Tuning an antibody Fv against a heavy-metal-associated domain

A tryptophan near the start of the target chain is the most distinctive residue of this site. It sits in a strand, with a large flat ring that offers ample surface for packing. The target is a heavy-metal-associated domain-containing protein from Arenibacter, and the binder is an antibody Fv of 238 residues. Every structure and binding outcome below comes from a prediction model, not from an experiment.

Target sequence: MWAVAKIQHLKTDADRLKIIRNLNRILDIRVVDVDVLEGKLFFRYKNSFAFEQAKRELYRIGYPMITYTRSGEPNESTDQSYWT

Starting design: VH: EVQLVESGAEVKKPGASVKVSCKASGYGFLDFPIHWVRQAPGQRLEWMGWIAIPMDYPKYSQKFQDRVTITRDTSASTAYMELSSLRSEDTAIYYCARDLEPSWDTRRRFDHIAIAYWGQGTLVTVSS VL: QSALTQPASVSGSPGQSITISCTGTSSDVGLSNYVSWFQQHPGKAPKLMLYDASKRSSGVSSRFSGSKSGNTASLTISGLQAEDEADYYCSSVTSNGRWVFGGGTKLTVL

Predicted starting complex, target first:
């Protein structure tokens, strides 16, 4: 399964490296690309639990998901973490 | 079985454009990026760019960014590379290639993207 | 943009071990374990031999091994055989997410 997410605060190569280092420590996550110019992250995940781990880790390190698209889902989804 | 089948050889004049196709089969086309790599006769491999198929946002090498366009047609399971303003030094074999499958082995905590499956190559000859 | 540095050629006799170096910078080879090695026979497409600096691709002989230290990666072929005569390329990924290849090494089996 794959996801493409727009990431808040992703502006520099230092941000890219921090995201890669932290997400690649998650057992069932594989980072494919981090695009600084578009502020986007492309990653593979084994299951929905791994996807939620990636979302929580990104929030924890200061790079929250804003929106995302996943394999088998035709429409972009909004992360509700910013509501409160 | 993963297969990448490229379009046939082409002969072009300087200043023209060429568009090479790469038809993928044996896997879910959206699941993996496609790379474009060229090799001039007797020369090294040169990475031209890639496309993460779901993003439809290609990334290009700095050398080629002004002349290359990488696209895809998801309904045809086909990627394309177009190189414009051709010169004689653009005479090369052009390969499409797919990334390696991720390993979900729990003992391997880091698994990287590697260029693994290659098309047969398309010879583009640019001559006057 | 700059090619990774490989020796232009190496040679060995059957049964020997040889090592091919691949030197980049802290922004590519030194940045991560994102190093791959490719074998290319004349007239053929490249074949992925190693990835992640040291992991063998499926079906690749254990005679092929890899390592990385600092900005230099190494491919070692033990028990050299005539079929190993080919061109070898390394690749890495830069800090901005672009791929770069080495200049290639011609291996001759004497």
């Amino acid at each position: 399964m794959w996801a493409v997410a727009k990431i808040q605060h992703l502006k520099t190569d230092a941000d890219r490296l921090k995201i890669i280092r932290n997400l690649n420590r998650i057992l069932d996550i594989r980072v494919v690309d981090v695009d600084v110019l578009e502020g986007k992250l492309f990653f593979r995940y084994k299951n929905s639990f791994a996807f939620e781990q990636a979302k929580r880790e990104l929030y924890r390190i200061g790079y929250p998901m804003i929106t995302y698209t996943r394999s088998g889902e035709p429409n972009e989804s909004t992360d509700q973490s910013y509501w409160t | 079985e993963v297969q990448l089948v490229e379009s046939g050889a082409e002969v072009k004049k300087p200043g023209a454009s060429v568009k090479v196709s790469c038809k993928a089969s044996g896997y879910g086309f959206l699941d993996f990026p496609i790379h474009w790599v060229r090799q001039a006769p007797g020369q090294r491999l040169e990475w031209m760019g890639w496309i993460a198929i779901p993003m439809d946002y290609p990334k290009y090498s700095q050398k080629f960014q002004d002349r290359v366009t990488i696209t895809r047609d998801t309904s045809a399971s086909t990627a394309y590379m177009e190189l414009s303003s051709l010169r004689s030094e653009d005479t090369a074999i052009y390969y499409c290639a797919r990334d390696l499958e991720p390993s979900w082995d729990t003992r391997r905590r880091f698994d990287h993207i590697a260029i693994a499956y290659w098309g047969q190559g398309t010879l583009v000859t640019v001559s006057s | 943009q700059s090619a990774l540095t490989q020796p232009a050629s190496v040679s060995g006799s059957p049964g020997q071990s040889i090592t091919i170096s691949c030197t980049g910078t802290s922004s590519d080879v030194g940045l991560s374990n994102y190093v791959s090695w490719f074998q290319q026979h004349p007239g053929k497409a490249p074949k992925l031999m190693l990835y992640d600096a040291s992991k063998r691709s499926s079906g690749v002989s254990s005679r092929f091994s890899g390592s990385k230290s600092g900005n230099t990666a190494s491919l070692t072929i033990s028990g050299l055989q005539a079929e190993d005569e080919a061109d070898y390329y390394c690749s890495s990924v830069t800090s901005n997410g672009r791929w770069v290849f080495g200049g290639g090494t011609k291996l001759t089996v004497l």

Residues of the binder's heavy and light chains carry the prefixes H: and L:, and target residues carry none. Numbering runs sequentially along each chain, without an antibody scheme. Each trial mutates the baseline, meaning the best design so far, and is compared with it. The first baseline is the starting design, which the model cannot place on the target with confidence.

Trial 1 makes H:R107K in CDR-H3, and the score is essentially unchanged. Lysine keeps the positive charge of arginine on a smaller end group, and it finds no lasting partner on the target. The mutation is not carried forward.

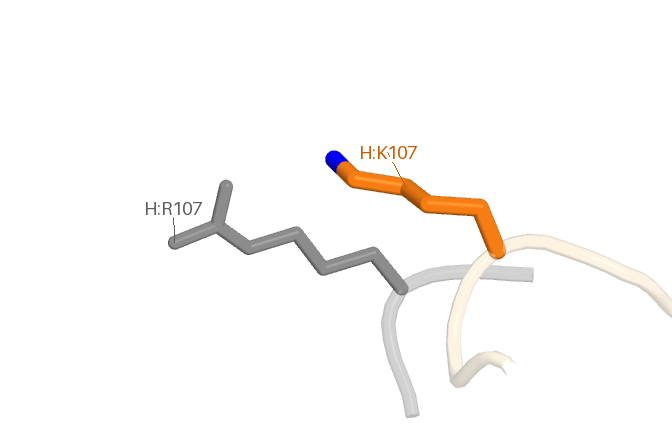
H:R107K, with the old side chain in gray and the new one in orange; target residues, blue in these close-ups, are too distant to appear here. Throughout, dashed lines are the polar contacts of just the one model drawn; the discussion ignores those that don't recur across predictions.

Trial 2, H:T106W, is disfavored by the calculation. It replaces a small polar side chain in CDR-H3 with the largest aromatic one. Neither version has a reliable pose, so no contact can explain the decline.

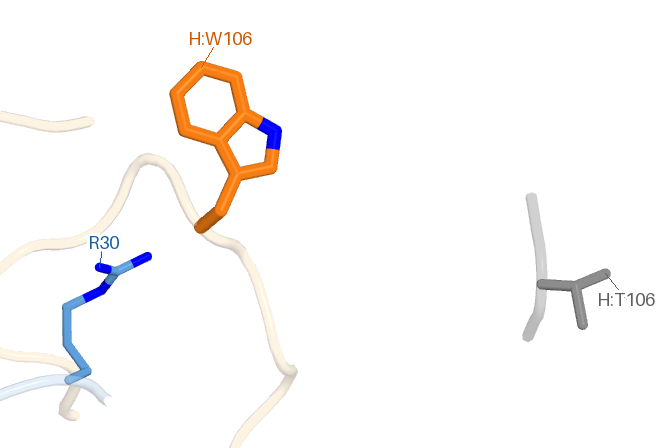
H:T106W near Arg30, with the old binder laid onto the new pose.

Trial 3 combines H:W104R + H:T106F + H:F110Q and is inferior by the score. CDR-H3 gives up aromatic rings at 104 and 110 and acquires one at 106. The placement remains uncertain, and the three effects cannot be separated.

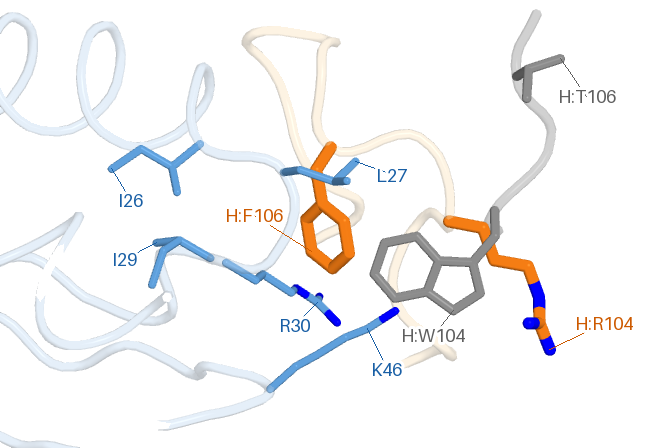
H:W104R + H:T106F near Ile26, Leu27, Ile29, Arg30 and Lys46, with the old binder laid onto the new pose.

Trial 4 tries H:W104Y alone, which the calculation disfavors. Tyrosine is still aromatic, but it is smaller and ends in a hydroxyl. The larger tryptophan ring may matter here, although without a dependable pose that is only a guess. H:Trp104 stays.

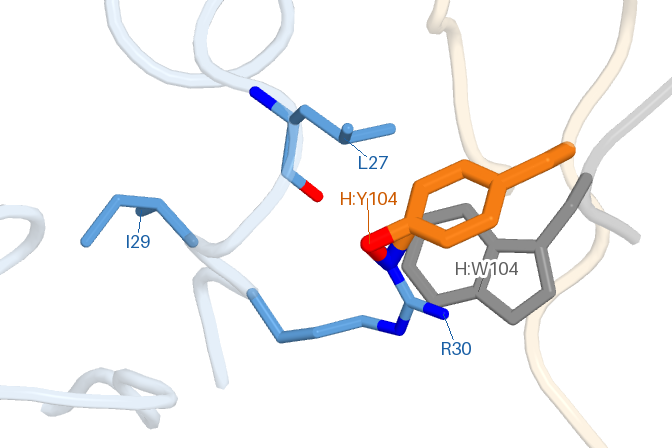
H:W104Y near Leu27, Ile29 and Arg30, with the old binder laid onto the new pose.

In trial 5, H:L100Q + H:R109A + L:G97Y is inferior to the baseline. CDR-H3 loses a hydrophobic side chain and a positive charge, while a flexible glycine in CDR-L3 becomes a bulky tyrosine. The binding mode is still unresolved, leaving the cause unknown and the starting design in place.

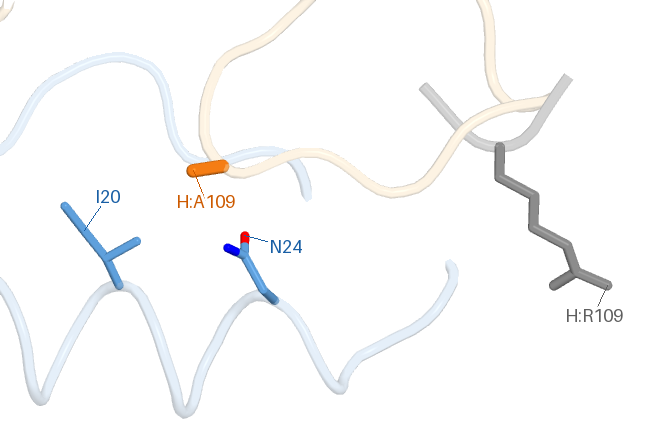
H:R109A near Ile20 and Asn24, with the old binder laid onto the new pose.

Trial 6 makes H:M55L + H:R107K + H:F110L, and the calculation favors it. A defined interface now appears. H:Leu55, in CDR-H2, rests against Trp2, Ala3, Val4, Phe42 and Arg70, a largely nonpolar patch on the target's strands. Leucine is branched and less flexible than methionine, which may help it settle there. In CDR-H3, H:Leu110 lies against Val31, while H:Lys107 again has no consistent partner. The leucines are the likelier contributors, since H:R107K did little alone, but this trial cannot divide the credit. All three mutations enter the baseline.

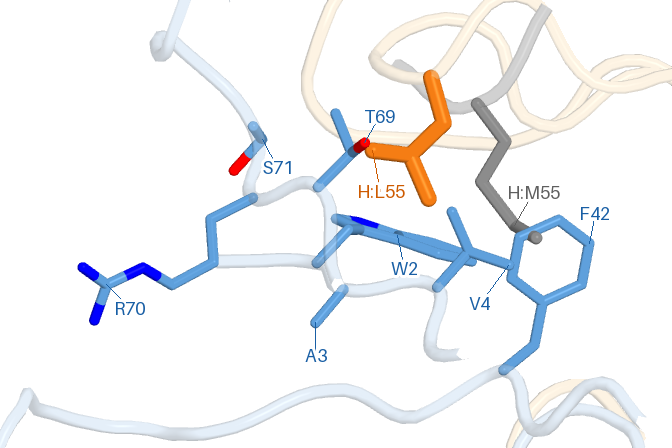
H:M55L among Trp2, Ala3, Val4, Phe42, Thr69, Arg70 and Ser71, with the old binder laid onto the new pose.

Trial 7, H:L55T, is inferior by the score. With leucine's packing on the patch around Trp2 and Phe42 taken away, the model no longer docks the Fv with confidence. Threonine is shorter and carries a hydroxyl, so it probably covers this nonpolar surface poorly. H:Leu55 is retained.

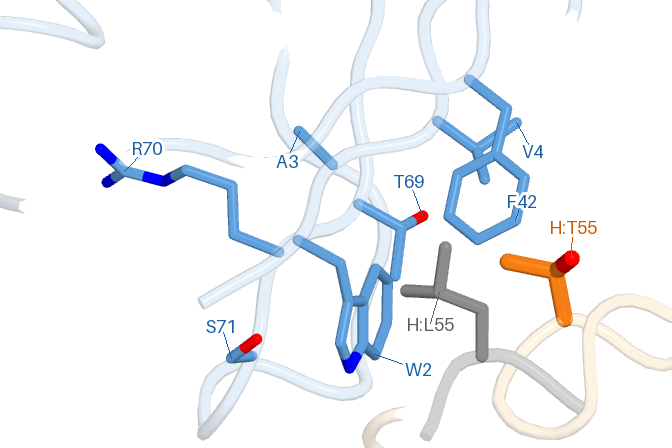
H:L55T beside Trp2, Ala3, Val4, Phe42, Thr69, Arg70 and Ser71.

Trial 8 introduces H:P33L in CDR-H1 and is superior by a wide margin. Both proline and leucine pack against Trp2, and a hydrogen bond from the backbone of H:Arg108 to Asn24 is actually lost, so the contacts alone do not account for the gain. Leucine may reach further over the tryptophan ring, or removing proline's backbone constraint may let the loop sit better. This design becomes the baseline.

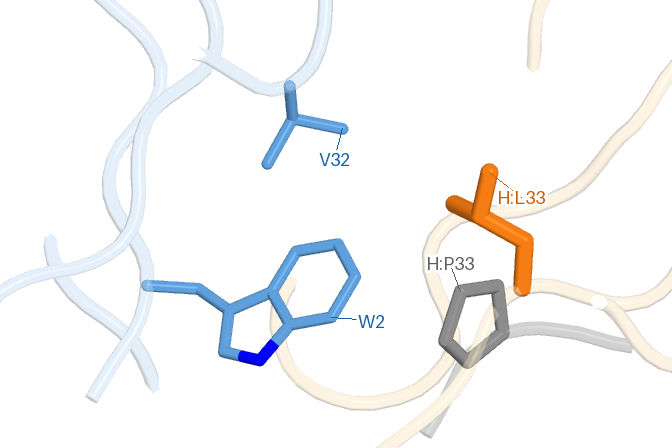
H:P33L beside Trp2 and Val32.

Trial 9, H:P102L + H:L110Q + L:R98G, is disfavored. In CDR-H3, H:Pro102 lies against Arg44, whereas its leucine replacement only grazes Arg30. H:Leu110 makes light contact with Arg16, Ile20 and Val31 in this baseline, and glutamine there packs against Val31. In CDR-L3, glycine removes the salt bridge from L:Arg98 to Asp35, and the hydrogen bond from L:Ser95 to Asp13 also disappears. Any of these changes could contribute, and none is kept.

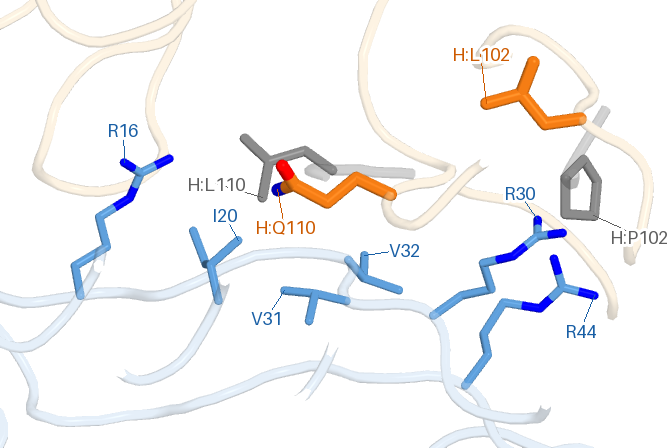
H:L110Q + H:P102L near Arg16, Ile20, Arg30, Val31, Val32 and Arg44.

Trial 10 makes L:R98E, which the calculation strongly disfavors. The salt bridge to Asp35 goes, glutamate finds no stable contact, and the pose shifts. The backbone of H:Asp31 gains hydrogen bonds to Trp2 and Arg44, and H:Lys59 packs on Asp33. However, the hydrogen bonds from H:Tyr57 to Lys40 and from the H:Asp105 backbone to Arg30 are lost, as is the packing of H:His112 on Val32. The likely reason is electrostatic: this region of the target carries Asp33, Asp35 and Glu38, which should attract arginine and repel glutamate. The baseline stands.

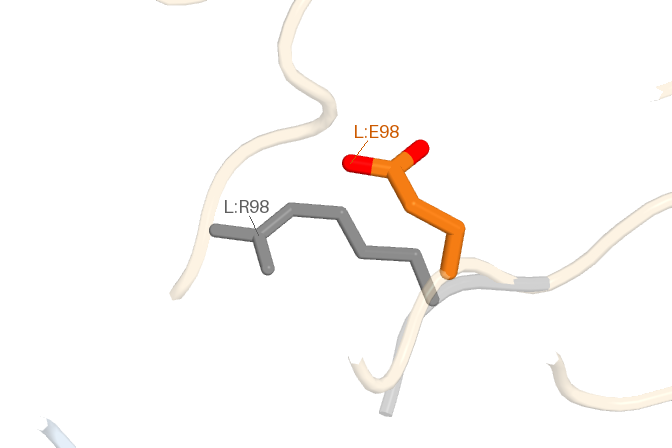
L:R98E, with the old binder laid onto the new pose and no target residue near enough to draw.

With H:K59S + H:L110M + H:D111E, trial 11 is far inferior by the score. H:Lys59, in CDR-H2, forms salt bridges with Asp33 and Asp35, while the short, neutral serine merely brushes Asp33. H:Asp111, in CDR-H3, packs on Arg30, pairs with Arg44 and shares a backbone hydrogen bond with Val31. Glutamate keeps only the Arg30 packing, despite having the same charge. H:Met110 touches Asn24 and Val31 lightly. Elsewhere H:Thr106 meets Leu27, and H:Tyr57 loses its bond to Lys40. The broken charge pairs are a plausible cause, though their shares are unknown, and the set is discarded.

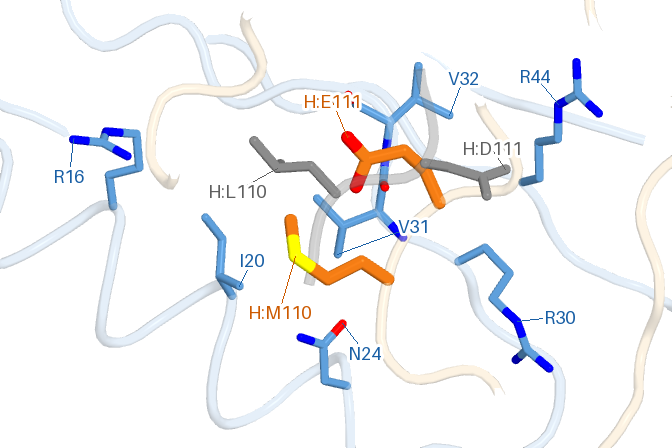
H:D111E + H:L110M near Arg16, Ile20, Asn24, Arg30, Val31, Val32 and Arg44.

The calculation disfavors trial 12, H:D111P. Proline has neither a charge for Arg44 nor a backbone NH to donate, and it exchanges the aspartate's contacts for a slight touch on Asn24 and Val31. H:His112 leaves Val32 as H:Thr106 reaches Leu27. This suggests that H:Asp111, which stays, helps hold CDR-H3 in register with the target strand.

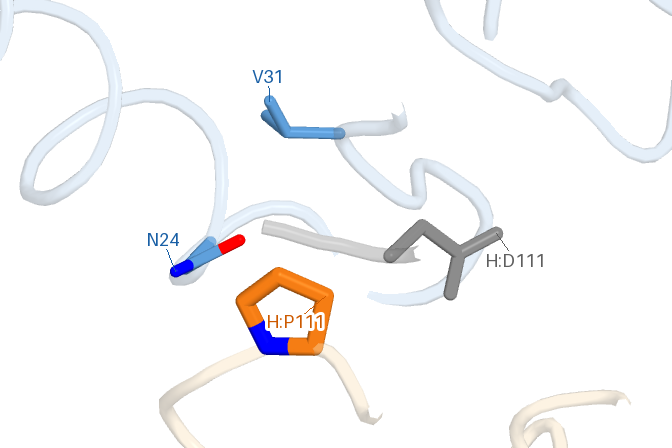
H:D111P near Asn24 and Val31, with the old binder laid onto the new pose.

Trial 13, H:L33V, is inferior to the baseline. Valine still packs against Trp2, but nearby H:Trp50 trades Phe42 for Val32. Both proline and valine now trail leucine at this position, which points to side-chain reach and not simply to the absence of proline. Leucine is kept.

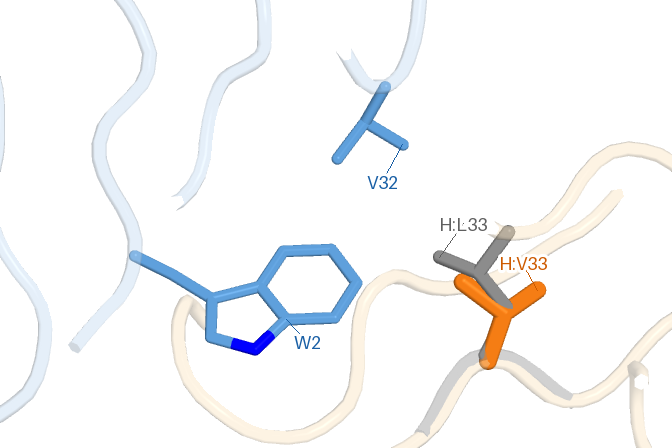
H:L33V beside Trp2 and Val32.

In trial 14, H:L55W is disfavored by the calculation. Tryptophan keeps contact with Trp2, Ala3 and Val4, and touches Phe42 and Thr69 in place of Arg70 and Ser71, but the pose moves. New hydrogen bonds join the H:Asp31 backbone to Arg44 and H:Tyr57 to Asp35. Meanwhile H:Trp50 leaves Phe42, H:Tyr57 loses its bond to Lys40, and H:Lys59 gives up its salt bridge with Asp35 and approaches the like-charged Arg16. Threonine seems too small or polar here and tryptophan too large, so leucine remains.

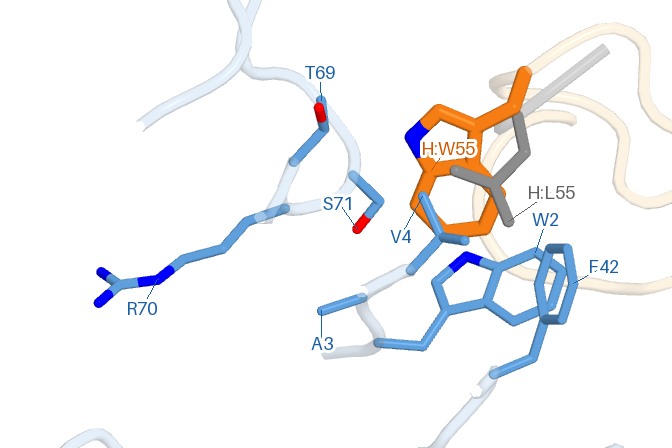
H:L55W among Trp2, Ala3, Val4, Phe42, Thr69, Arg70 and Ser71, with the old binder laid onto the new pose.

Trial 15, H:L110F, restores the starting residue and is inferior by the score. Leucine's glancing contacts with Arg16, Ile20 and Val31 give way to a faint one with Asn24. A hydrogen bond from the H:Asp31 backbone to Arg44 and packing of H:Thr106 on Leu27 appear, without making up the difference. This isolates a benefit of H:Leu110 in the present baseline, perhaps because a rigid ring fits less easily between the target's helix and strand. The reversion is dropped.

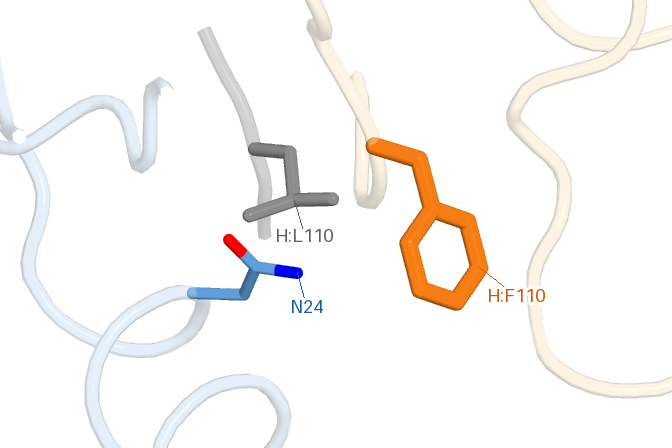
H:L110F near Asn24, with the old binder laid onto the new pose.

Trial 16 joins H:F32I + H:K59N + H:D111E and is heavily disfavored. In CDR-H1, phenylalanine and isoleucine alike only skim Trp2. H:Asn59 offers a hydrogen bond to Asp33 in place of lysine's salt bridges. H:Glu111 loses the aspartate's hold on Arg30, Val31 and Arg44, just brushing Asn24 and Val31, and the H:Asp105 backbone lets go of Arg30. H:Asp31 gains bonds to Trp2 and Arg44, and H:Thr106 packs on Leu27, yet the baseline stays well ahead. As in trial 11, positions 59 and 111 change together, so neither can be blamed alone.

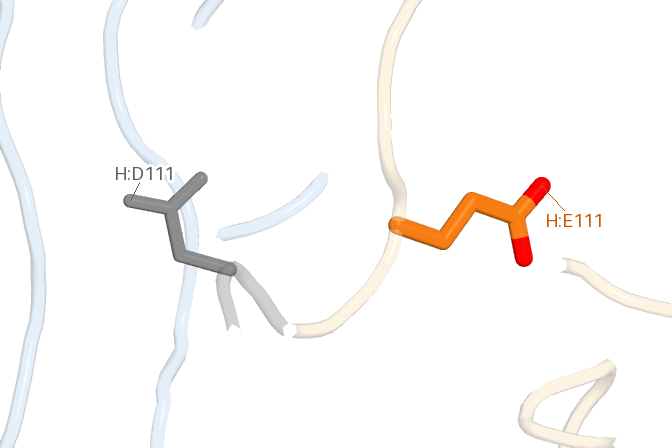
H:D111E, with the old binder laid onto the new pose and no target residue within drawing range.

Trial 17 makes L:N96S in CDR-L3, and it is superior by the score. Asparagine packs against Leu37, whereas the smaller serine lightly touches the stretch from Val34 to Leu37. No new bond explains the improvement. A smaller side chain may simply let the two loops lie together more comfortably. The mutation joins the baseline.

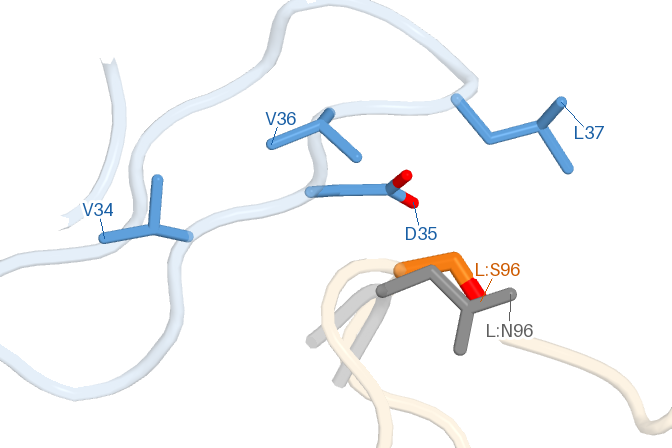
L:N96S beside Val34, Asp35, Val36 and Leu37.

Trial 18, H:P54A + H:P58K + L:A53V, is disfavored by the calculation. H:Ala54 packs against Trp2 as the proline does, and neither H:58 nor L:53, in CDR-L2, holds a contact before or after. The changes appear among their neighbors: H:Ala52 moves from Trp2 to Phe42, H:Leu55 loses Arg70, and H:Tyr57 trades its hydrogen bond to Lys40 for bonding and packing with Asp33. Removing two prolines may loosen CDR-H2, though no mutation is isolated here. None is adopted.

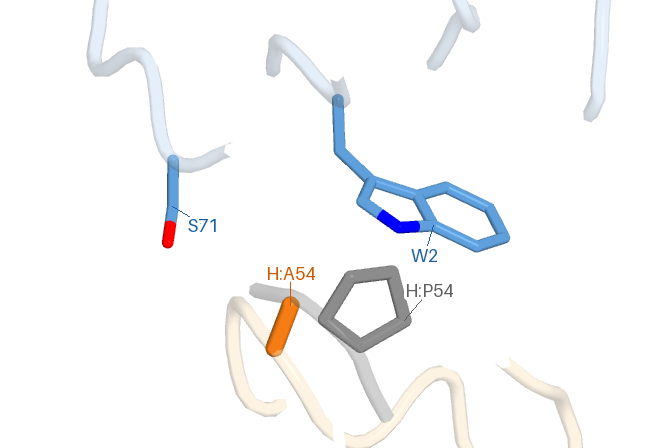
H:P54A near Trp2 and Ser71.

The best design overall is that of trial 17, carrying H:P33L + H:M55L + H:R107K + H:F110L + L:N96S. It is far superior to the start by the score, and its predicted interface is confident.

Final design: VH: EVQLVESGAEVKKPGASVKVSCKASGYGFLDFLIHWVRQAPGQRLEWMGWIAIPLDYPKYSQKFQDRVTITRDTSASTAYMELSSLRSEDTAIYYCARDLEPSWDTKRRLDHIAIAYWGQGTLVTVSS VL: QSALTQPASVSGSPGQSITISCTGTSSDVGLSNYVSWFQQHPGKAPKLMLYDASKRSSGVSSRFSGSKSGNTASLTISGLQAEDEADYYCSSVTSSGRWVFGGGTKLTVL

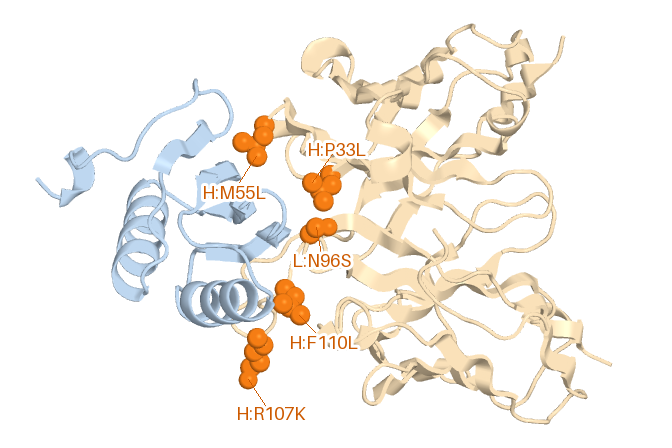
The final complex, with the target in pale blue, the binder in pale orange and the side chains that differ from the start as orange spheres.

For this target, the predictions favor nonpolar cover for Trp2 and the neighboring Val4 and Phe42. Leucine is the preferred residue among those tried at H:33 and H:55, with H:Trp50, H:Ala52, H:Pro54, H:Tyr57 and H:His112 completing the packing. They also favor positive side chains facing the acidic stretch, where H:Lys59 pairs with Asp33 and Asp35 and L:Arg98 with Asp35 and Glu38. Nearby, a small serine suits L:96, while L:Ser95 bonds to Asp13 and the Val36 backbone. Around Arg30 and Arg44, the modelled interface relies on the broad ring of H:Trp104, backbone hydrogen bonds from H:103 to H:105, and the short acidic side chain of H:Asp111, with leucine preferred to phenylalanine at H:110.

The calculations argue against a negative charge at L:98, a shorter side chain at H:33, threonine or tryptophan at H:55, and proline at H:111. They also weigh heavily against removing the charge at H:59 while lengthening the acid at H:111, changes that were only tested together.